A surface where charged side chains lie beside nonpolar ones sets a binder two tasks at once: it must cover the greasy parts, and it must offer partners to the polar groups that it cuts off from water. The site considered here, on a pyridoxamine 5'-phosphate oxidase family protein from Eubacteriales, is such a mixture, spread over helices and strands. The binder is a nanobody. All structures and outcomes below are computed predictions, with no experimental check.

Target sequence: MLNESVVKLLKEGMWDLATCADGEPNVVPVAFKDVTEDGKLVVGDVFLETTLNNIKANDGKIAISVYDAQNLEGYQIKGTAQYVTEGEIVDTFKAMVEEMFNGAATAKGALIITPEKVIVTTPGADNKKEI

Starting nanobody: EVQLVESGGGLVQAGGSLRLSCAASGFTFSIYYFGWYRQAPGKQRVVVASISIFSATTYANSVKGRFTISRDNAKNTVYLQMNSLKPEDTAVYYCARSFSESDSEPDSWGQGTQVTVSS

Computed backbone of the complex, before any changes:
């Protein structure tokens, strides 16, 4: 379960999404993202390639880093991703992307991420604490 | 034309409840973030509650546990349920939308609705 501070930072911050397959790490920033009411993390797929291949090859395993340098607040979220190409979340990301790019691009699908572990990543008494 | 119209304000005694509504029109409601802001006399306008596209919520510390923001995409409406009202909640309340994933400066505002909490 994501606590309120984590949800606030996820809503406001940029996410770096990490995946891995065959011992090779991959990390990309994601722009089309949000947190759902029930605590899932969602990412719209406009340009994901290696990320999707790694998710398929590695049982859906992902990590997300989010950080606020002004307040020295940061988290790593580990979880499992599922890729979908239909449904309300996908339709909403298509509309968002089409609005941003004036119809020149759209989303191909979405990642739905179930958080499993949240780790504090900034210096201080709670550094590396699982929350 | 983008419009946000607040309603539901009024005079209420301390400890009471009000439900504010923000009716939206002229844009695709479901792809925007929304927030409720308030401005007390002589003070700056501040965020009270926000709700993301997929309904993740955040609240100012002064209202946590008392106020609830929600959205109904079918009705193009944002709500603020205000319980256990205090005189310090007296303010003009504004509905606002944001397109980006940030809670930074909103791009459109309603006209506001007055909430007055008497002791």
């Amino acid at each position: 379960m994501l606590n309120e501070s984590v949800v606030k930072l996820l809503k406001e911050g940029m996410w770096d999404l990490a995946t891995c397959a065959d011992g090779e790490p991959n990390v990309v920033p994601v722009a089309f993202k949000d947190v759902t009411e029930d605590g899932k993390l969602v990412v719209g797929d406009v340009f994901l390639e290696t990320t999707l291949n790694n998710i398929k090859a590695n049982d859906g395993k992902i990590a997300i880093s989010v950080y606020d340098a002004q307040n020295l607040e940061g988290y790593q979220i580990k979880g499992t991703a599922q890729y979908v190409t239909e449904g309300e979340i996908v339709d909403t990301f298509k509309a968002m992307v089409e609005e941003m790019f004036n119809g020149a691009a759209t989303a191909k699908g979405a990642l739905i991420i179930t958080p499993e572990k949240v780790i504090v990543t900034t210096p201080g008494a709670d550094n590396k604490k699982e929350i | 034309e983008v419009q946000l119209v607040e309603s539901g304000g009024g005079l209420v005694q301390a400890g009471g409840s009000l439900r504010l509504s923000c009716a939206a029109s002229g844009f695709t409601f479901s792809i925007y973030y929304f927030g409720w802001y308030r401005q007390a006399p002589g003070k700056q306008r501040v965020v009270v509650a926000s709700i993301s596209i997929f309904s993740a919520t955040t609240y100012a510390n002064s209202v946590k546990g008392r106020f609830t923001i929600s959205r109904d995409n079918a009705k193009n409406t944002v709500y603020l349920q205000m319980n256990s009202l205090k005189p310090e909640d007296t303010a003009v309340y504004y509905c606002a939308r944001s397109f980006s994933e940030s809670d930074s400066e909103p791009d459109s505002w309603g006209q506001g609705t007055q909430v007055t909490v008497s002791s």

Residues are numbered sequentially along each chain, not by an antibody scheme. At the start, the nanobody's CDR2 loop lies against target residues 34 to 37 and Lys11, while CDR1 and CDR3 touch the target helix bearing Met96 and Glu99. Each variant is made from, and compared with, the best design so far, called the parent.

Ser52Phe and Ile53His, both in CDR2, make a far poorer predicted binder. In the parent, Ser52 hydrogen bonds to target Asp34 and the backbone of Val35, while Ile53 bonds to Asp34 through its backbone and rests on Met96. The variant cannot be placed on the target with confidence. Trading a small hydroxyl for a ring is a plausible cause, though the more polar histidine may contribute.

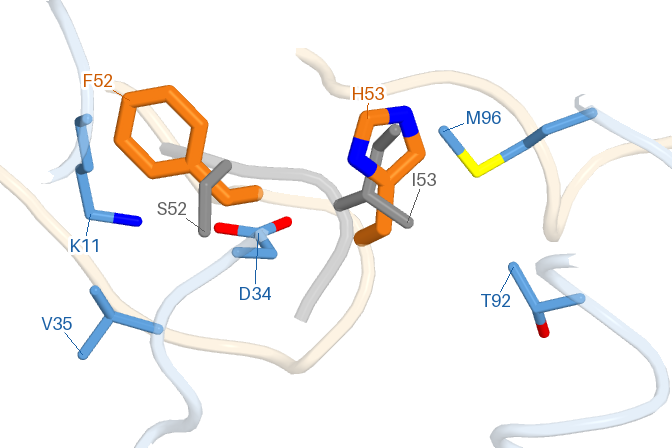
Ser52Phe and Ile53His near target Asp34, Val35 and Met96, with old side chains gray, new ones orange and target residues blue. Each close-up shows one of several predicted models, with close polar atoms joined by dashes; the text goes by what most predictions agree on, which may be fewer bonds.

With Asp103Ile, in CDR3, predicted affinity rises sharply. The aspartate has no stable contact, whereas isoleucine lies against target Lys11 and Glu12. Binder Tyr33 and Ser52 also settle against Lys11, and Tyr33 against Asp34, although Ala56 loses its packing with Lys11. The edit probably removes a negative charge near Glu12 while covering the hydrocarbon stems of two charged side chains. This variant becomes the parent.

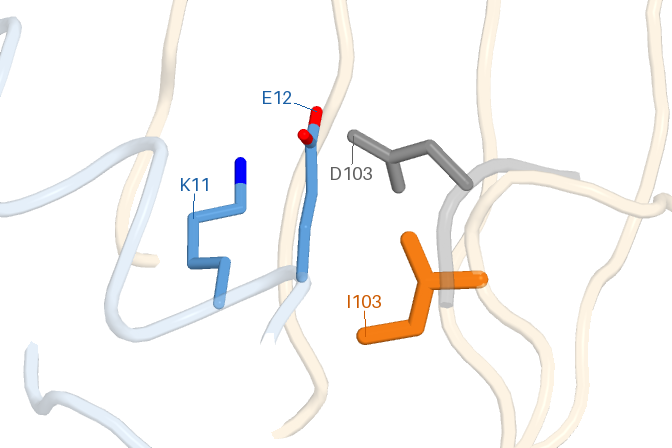
Asp103Ile beside target Lys11 and Glu12.

Ala56Pro, in CDR2, sends predicted affinity steeply down. Alanine touches target Val35 and hydrogen bonds to Lys11 through its backbone; with proline, no reliable binding arrangement emerges. Proline's ring restricts backbone angles, so it may prevent the loop from taking the shape these contacts need.

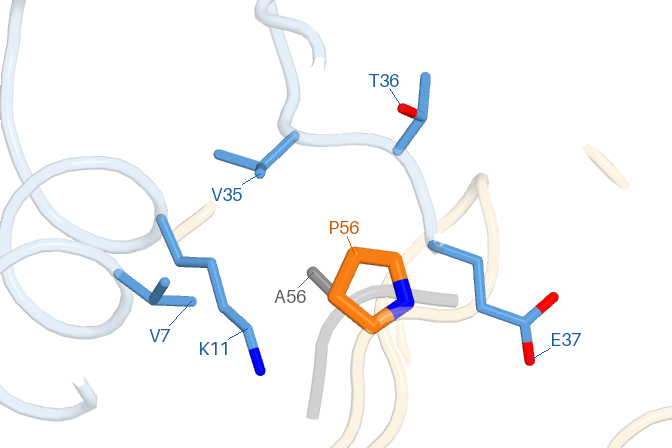
Ala56Pro with target Val7, Lys11 and Val35.

Combining Ser30His and Ile31Lys in CDR1 with Ile53His and Ala56Lys in CDR2 gives a much poorer predicted binder. The parent's Ser30 only grazes target Thr92, but Ile31 sits on Ala95, Met96 and Glu99, Ile53 on Met96, and Ala56 on Val35. The variant's position is uncertain. Making three nonpolar contact residues polar or charged likely raises the cost of burying them, but no single edit can be blamed.

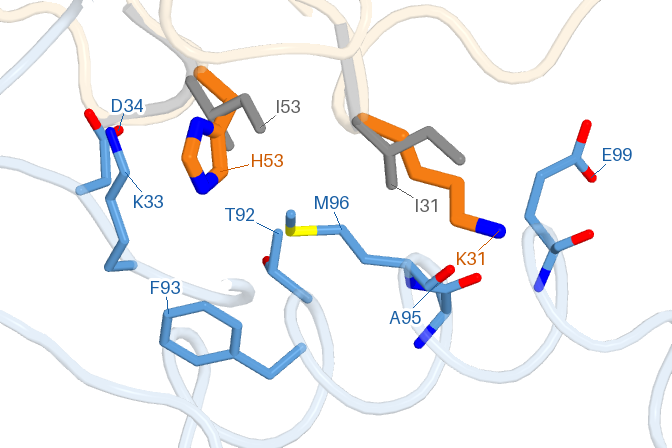
Ile31Lys and Ile53His, overlaid on the parent's pose, near target Asp34, Ala95, Met96 and Glu99.

Ser52Ile and Ser55Asp together cause a large fall in predicted affinity. The CDR2 serines normally meet target Lys11, Asp34 and Val35 from position 52, and Glu37 from position 55, and without them there is no dependable model of the complex. Either edit could be responsible: isoleucine cannot make serine's side-chain hydrogen bonds, and aspartate would bring a like charge up to Glu37.

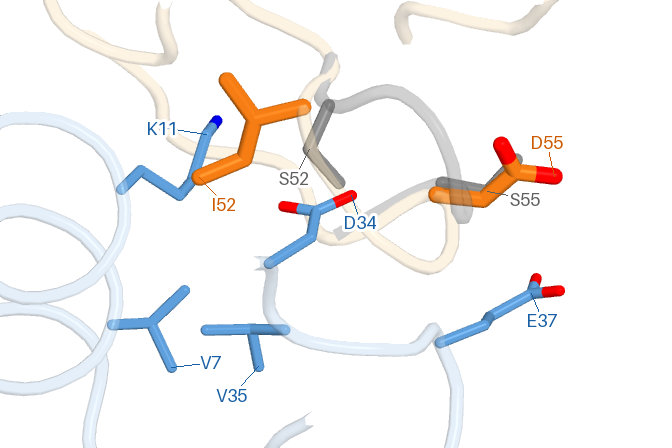
Ser52Ile and Ser55Asp, overlaid on the parent's pose, near target Asp34, Val35 and Glu37.

Ser30Lys in CDR1 and Glu101Leu in CDR3 yield a better predicted binder. Where serine merely brushes target Thr92, lysine forms a salt bridge with Glu88. Position 101 shifts its contact from target Met100 to Ala31. Both edits make the binder less negative, which may suit this acid-rich site, and leucine is easier to bury than glutamate. Their shares cannot be separated, and both pass into the new parent.

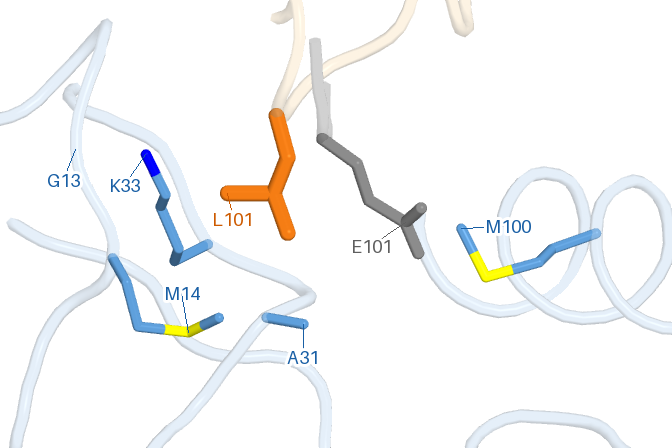
Glu101Leu among target Met14, Ala31 and Met100.

When Ala56Lys is paired with Thr58Trp in CDR2, predicted affinity falls. Lys56 keeps the backbone bond to target Lys11 and touches Val7 and Thr36 as well as Val35. Trp58 stays on target Lys8 but loses threonine's contact with Val7 and its hydrogen bond to Lys11. Backbone bonds from binder Ser50 to Lys11 and from Tyr59 to Glu4 also disappear. These losses seem to outweigh the gains, which include a bond from binder Ser100 to the backbone of target Ala31.

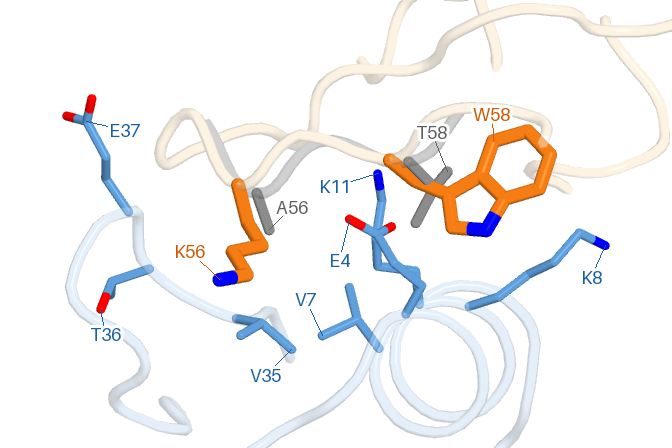
Ala56Lys and Thr58Trp with target Val7, Lys8, Lys11 and Val35.

Phe54Arg, in CDR2, is a far poorer predicted binder. The phenyl ring occupies a pocket formed by target Asp34, Thr36, Val42, Ile89, Thr92 and Phe93, while its backbone bonds to Asp34 and Glu37. The arginine variant finds no convincing placement. Because this edit stands alone, it points to Phe54 as an anchor, presumably in a pocket too nonpolar for a charge.

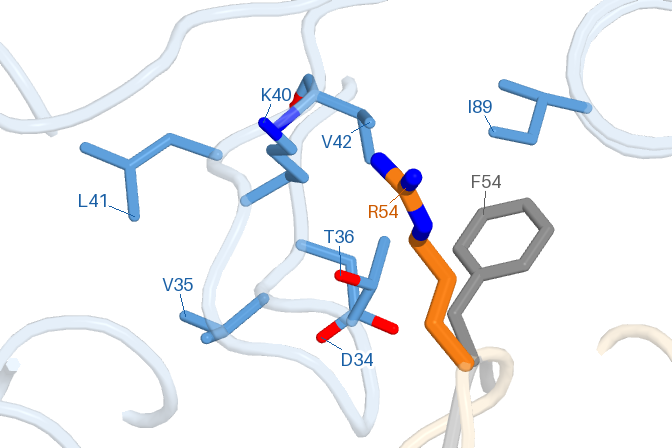
Phe54Arg, overlaid on the parent's pose, near target Thr36, Val42 and Ile89.

Ile31Leu and Tyr32Phe in CDR1, with Ile51Asp and Phe54Ile in CDR2, lower predicted affinity greatly. In the parent, Ile31 covers the target helix at Met96, while Tyr32 and Ile51 only skim Glu99 and Lys11, respectively. The new contacts cannot be established. Isoleucine may fill the pocket at 54 less well than a ring, and aspartate at 51, a position that usually faces into the nanobody, may unsettle the loop.

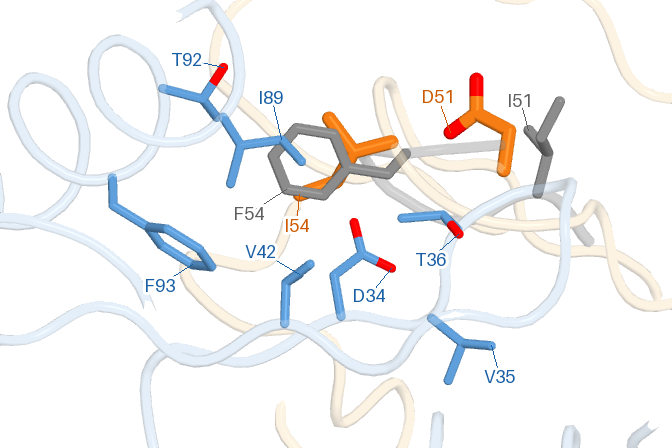
Phe54Ile and Ile51Asp with target Asp34, Val42, Ile89 and Phe93.

With Thr58Arg alone, predicted affinity falls sharply. Arginine lies along target Val7, Lys8 and Lys11 and even makes a salt bridge with Glu12. However, threonine's hydrogen bond to Lys11 is gone, as are the backbone bonds from binder Ser50 to Lys11 and Tyr59 to Glu4. The tryptophan variant loses the same bonds, suggesting that this network is worth more than an added ion pair.

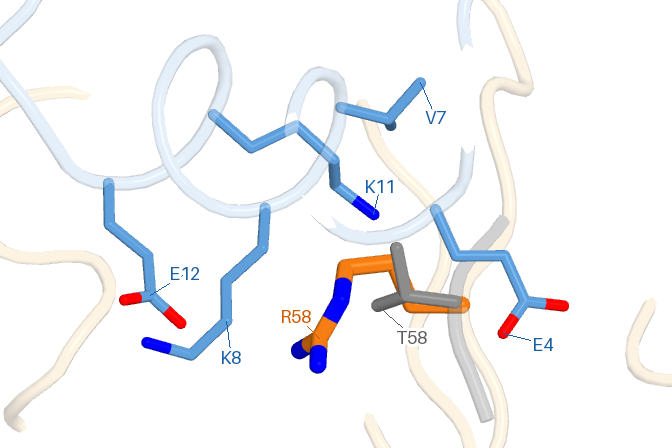
Thr58Arg alongside target Val7, Lys8, Lys11 and Glu12.

Ser50Tyr in CDR2 and Leu101Phe in CDR3 produce a much poorer predicted binder. Phe101 reaches beyond target Ala31 to Phe32 and Met100. Tyr50, though, exchanges serine's hydrogen bonds to target Lys11 for glancing contact with Lys11 and Glu12, and binder Ser52, Thr58 and Tyr59 lose contacts too. The pattern suggests that bulk at 50 disturbs CDR2, although the edit is not tested alone.

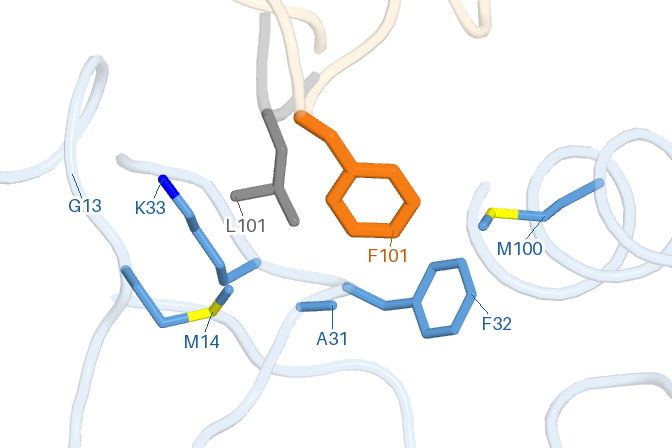
Leu101Phe near target Ala31, Phe32 and Met100.

After Tyr32Leu and Ile51Ala, predicted affinity falls a long way. The original residues make only faint contact, with target Glu99 and Lys11, yet the variant has no trustworthy docked position. The contacts do not explain this; one or both residues may support the shape of the binder's own loops.

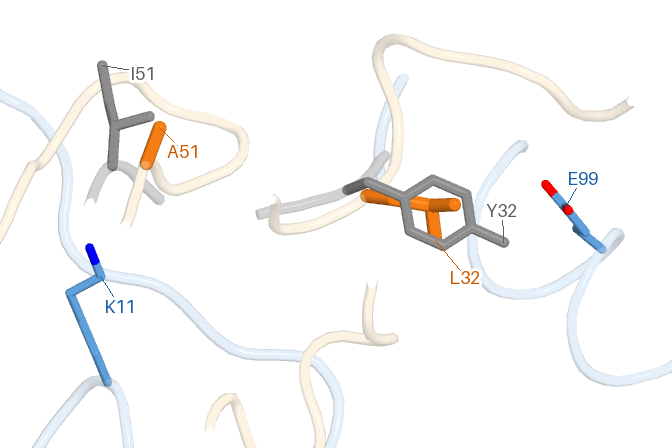
Tyr32Leu and Ile51Ala with target Lys11 and Glu99.

The variant carrying Ile51Trp, Phe54Asn and Tyr59Glu in CDR2 and Ile103Glu in CDR3 is a far poorer predicted binder. Its placement is unresolved, but the parent's contacts suggest several causes. Asparagine removes the ring from the pocket, while the glutamates put negative charge at positions that touch target Glu4 and Glu12. Tryptophan may also crowd the base of the loop.

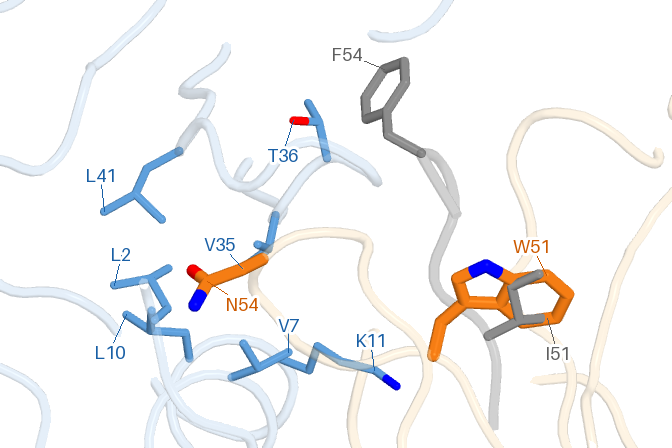
Phe54Asn and Ile51Trp, overlaid on the parent's pose, with target Val7, Lys11, Val35 and Thr36.

Ser50Trp and Ser52Phe bring a steep fall in predicted affinity. Trp50 has no lasting contact in place of serine's bonds to target Lys11. Phe52 touches target Val7, Lys11, Asp34 and Val35, but the hydrogen bonds at that position vanish. Binder Ala56 also loses its bond to Lys11, and Thr58 its packing on Val7 and Lys8. The rings appear to wedge apart surfaces that serines allow to meet.

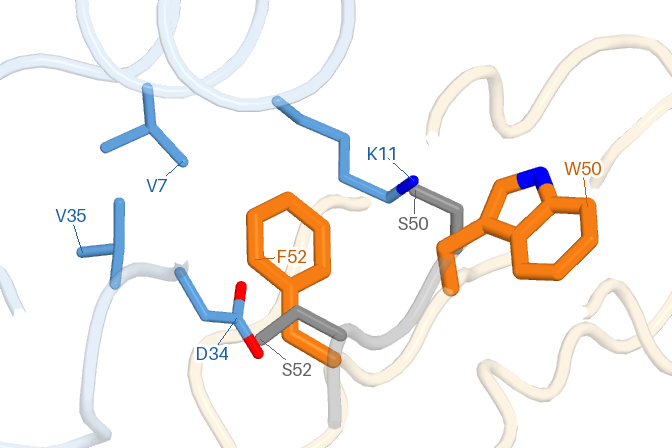
Ser50Trp and Ser52Phe with target Val7, Lys11, Asp34 and Val35.

Ile51Asp, Phe54Arg, Ser55Thr and Tyr59Arg, all in CDR2, leave a much poorer predicted binder. In the parent, Phe54 fills the pocket, Ser55 touches target Glu37 and the Tyr59 backbone bonds to Glu4; the variant yields no credible complex. Phe54Arg is very damaging by itself, so this result says little about its companions.

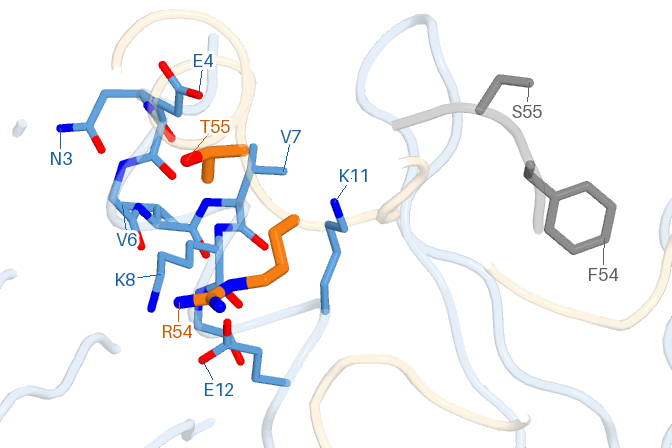
Phe54Arg and Ser55Thr, overlaid on the parent's pose, with target Glu4, Val7, Lys8 and Lys11.

With Ile53Val and Ala56Glu, predicted affinity falls heavily. Val53 preserves the contacts with target Asp34 and Met96. Glu56 spreads from target Val35 onto Val7 and Thr36 and replaces the backbone bond to Lys11 with a salt bridge. Meanwhile binder Ser50 loses its backbone bond to Lys11, Ser52 its packing there, and Ser55 its contact with Glu37. The likelier culprit is glutamate, which may gain its ion pair at its neighbours' expense.

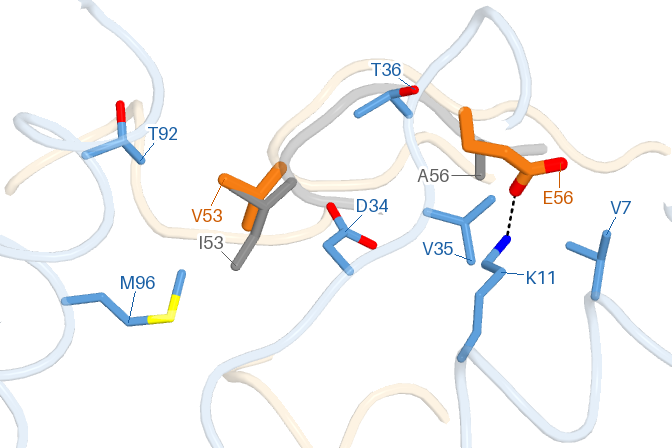
Ile53Val and Ala56Glu near target Lys11, Asp34, Val35 and Met96.

Lys30Leu, Tyr33Trp, Ala56Lys and Ser100Ile, spread over all three loops, make a far poorer predicted binder. Leu30 touches target Thr92 but gives up the Glu88 salt bridge, and Trp33 stays on Lys11 without tyrosine's hydrogen bond to Asp34. Lys56 adds packing around target Val35, and Ile100 meets Lys33 and Met96 where serine made only light contact. Binder Ser50 and Ser52 also lose bonds to Lys11 and Val35, respectively. Extra packing apparently fails to repay the lost polar pairing.

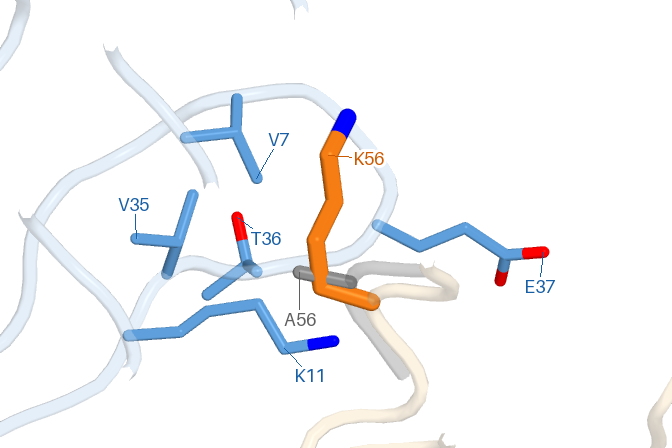
Ala56Lys with target Val7, Lys11, Val35 and Thr36.

With Ile53Leu and Ser55Gly in CDR2 and Ser102Arg and Ile103Pro in CDR3, predicted affinity rises. Leu53 keeps the backbone bond to target Asp34 and the contact with Met96, and now also leans on Asp34. Gly55 only brushes Val35 and Glu37, and Pro103 retains Glu12 but leaves Lys11. Like the serine before it, Arg102 has no persistent contact. Elsewhere, binder Tyr33 gains a hydrogen bond to the Lys11 backbone, and Ala56 and Thr58 close against that residue. The loops may simply seat better, though no single edit can claim the gain. All four are kept.

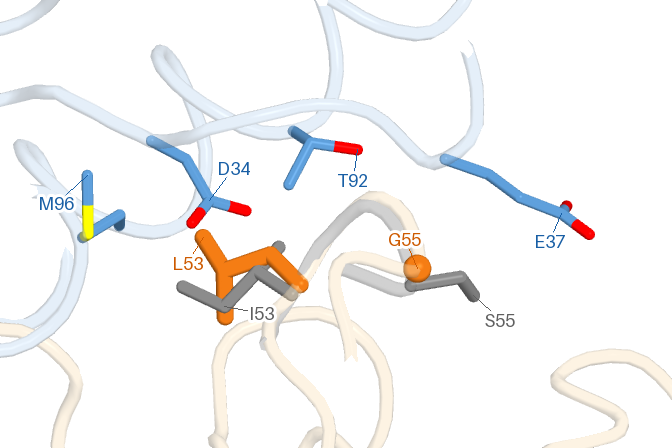
Ile53Leu and Ser55Gly near target Asp34, Glu37, Thr92 and Met96.

That variant is the best overall, with a confidently modelled interface and far higher predicted affinity than the starting nanobody. It differs from the start by Ser30Lys, Ile53Leu, Ser55Gly, Glu101Leu, Ser102Arg and Asp103Pro.

Final sequence: EVQLVESGGGLVQAGGSLRLSCAASGFTFKIYYFGWYRQAPGKQRVVVASISLFGATTYANSVKGRFTISRDNAKNTVYLQMNSLKPEDTAVYYCARSFSLRPSEPDSWGQGTQVTVSS

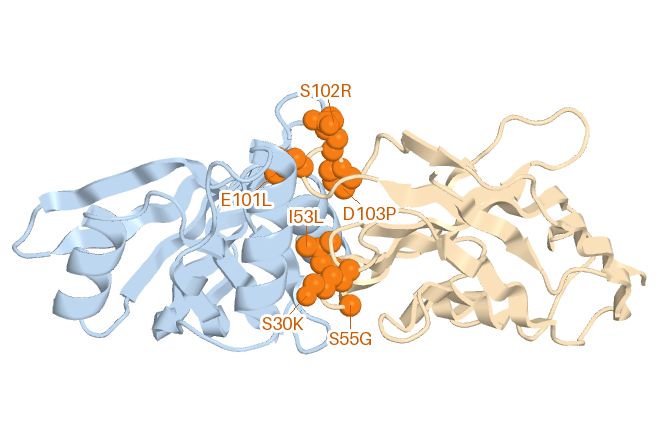
The final complex, with the target pale blue, the binder pale orange and side chains that differ from the start as orange spheres.

The predictions favor a binder whose CDR2 carries the interface in two ways. Phe54 fills the pocket lined by target Val42, Ile89 and Phe93, while small residues, Ser50, Ser52, Ala56 and Thr58, join Tyr33 of CDR1 in hydrogen bonding around target Lys11, Asp34 and Val35. Aliphatic side chains at binder positions 31 and 53, together with Phe99, cover the target helix around Met96.

At the edges, the predictions favor an uncharged, nonpolar residue at binder position 103, next to target Glu12. On the evidence of combined edits, they also favor lysine at 30 facing target Glu88 and leucine at 101 facing Ala31 and Met100. They disfavor replacing Phe54, enlarging positions 50, 52, 56 or 58, and placing acids beside the target's glutamates, and they suggest caution with Tyr32 and Ile51. Above all, added packing or a new salt bridge is not expected to help when it costs the hydrogen bonds around target Lys11.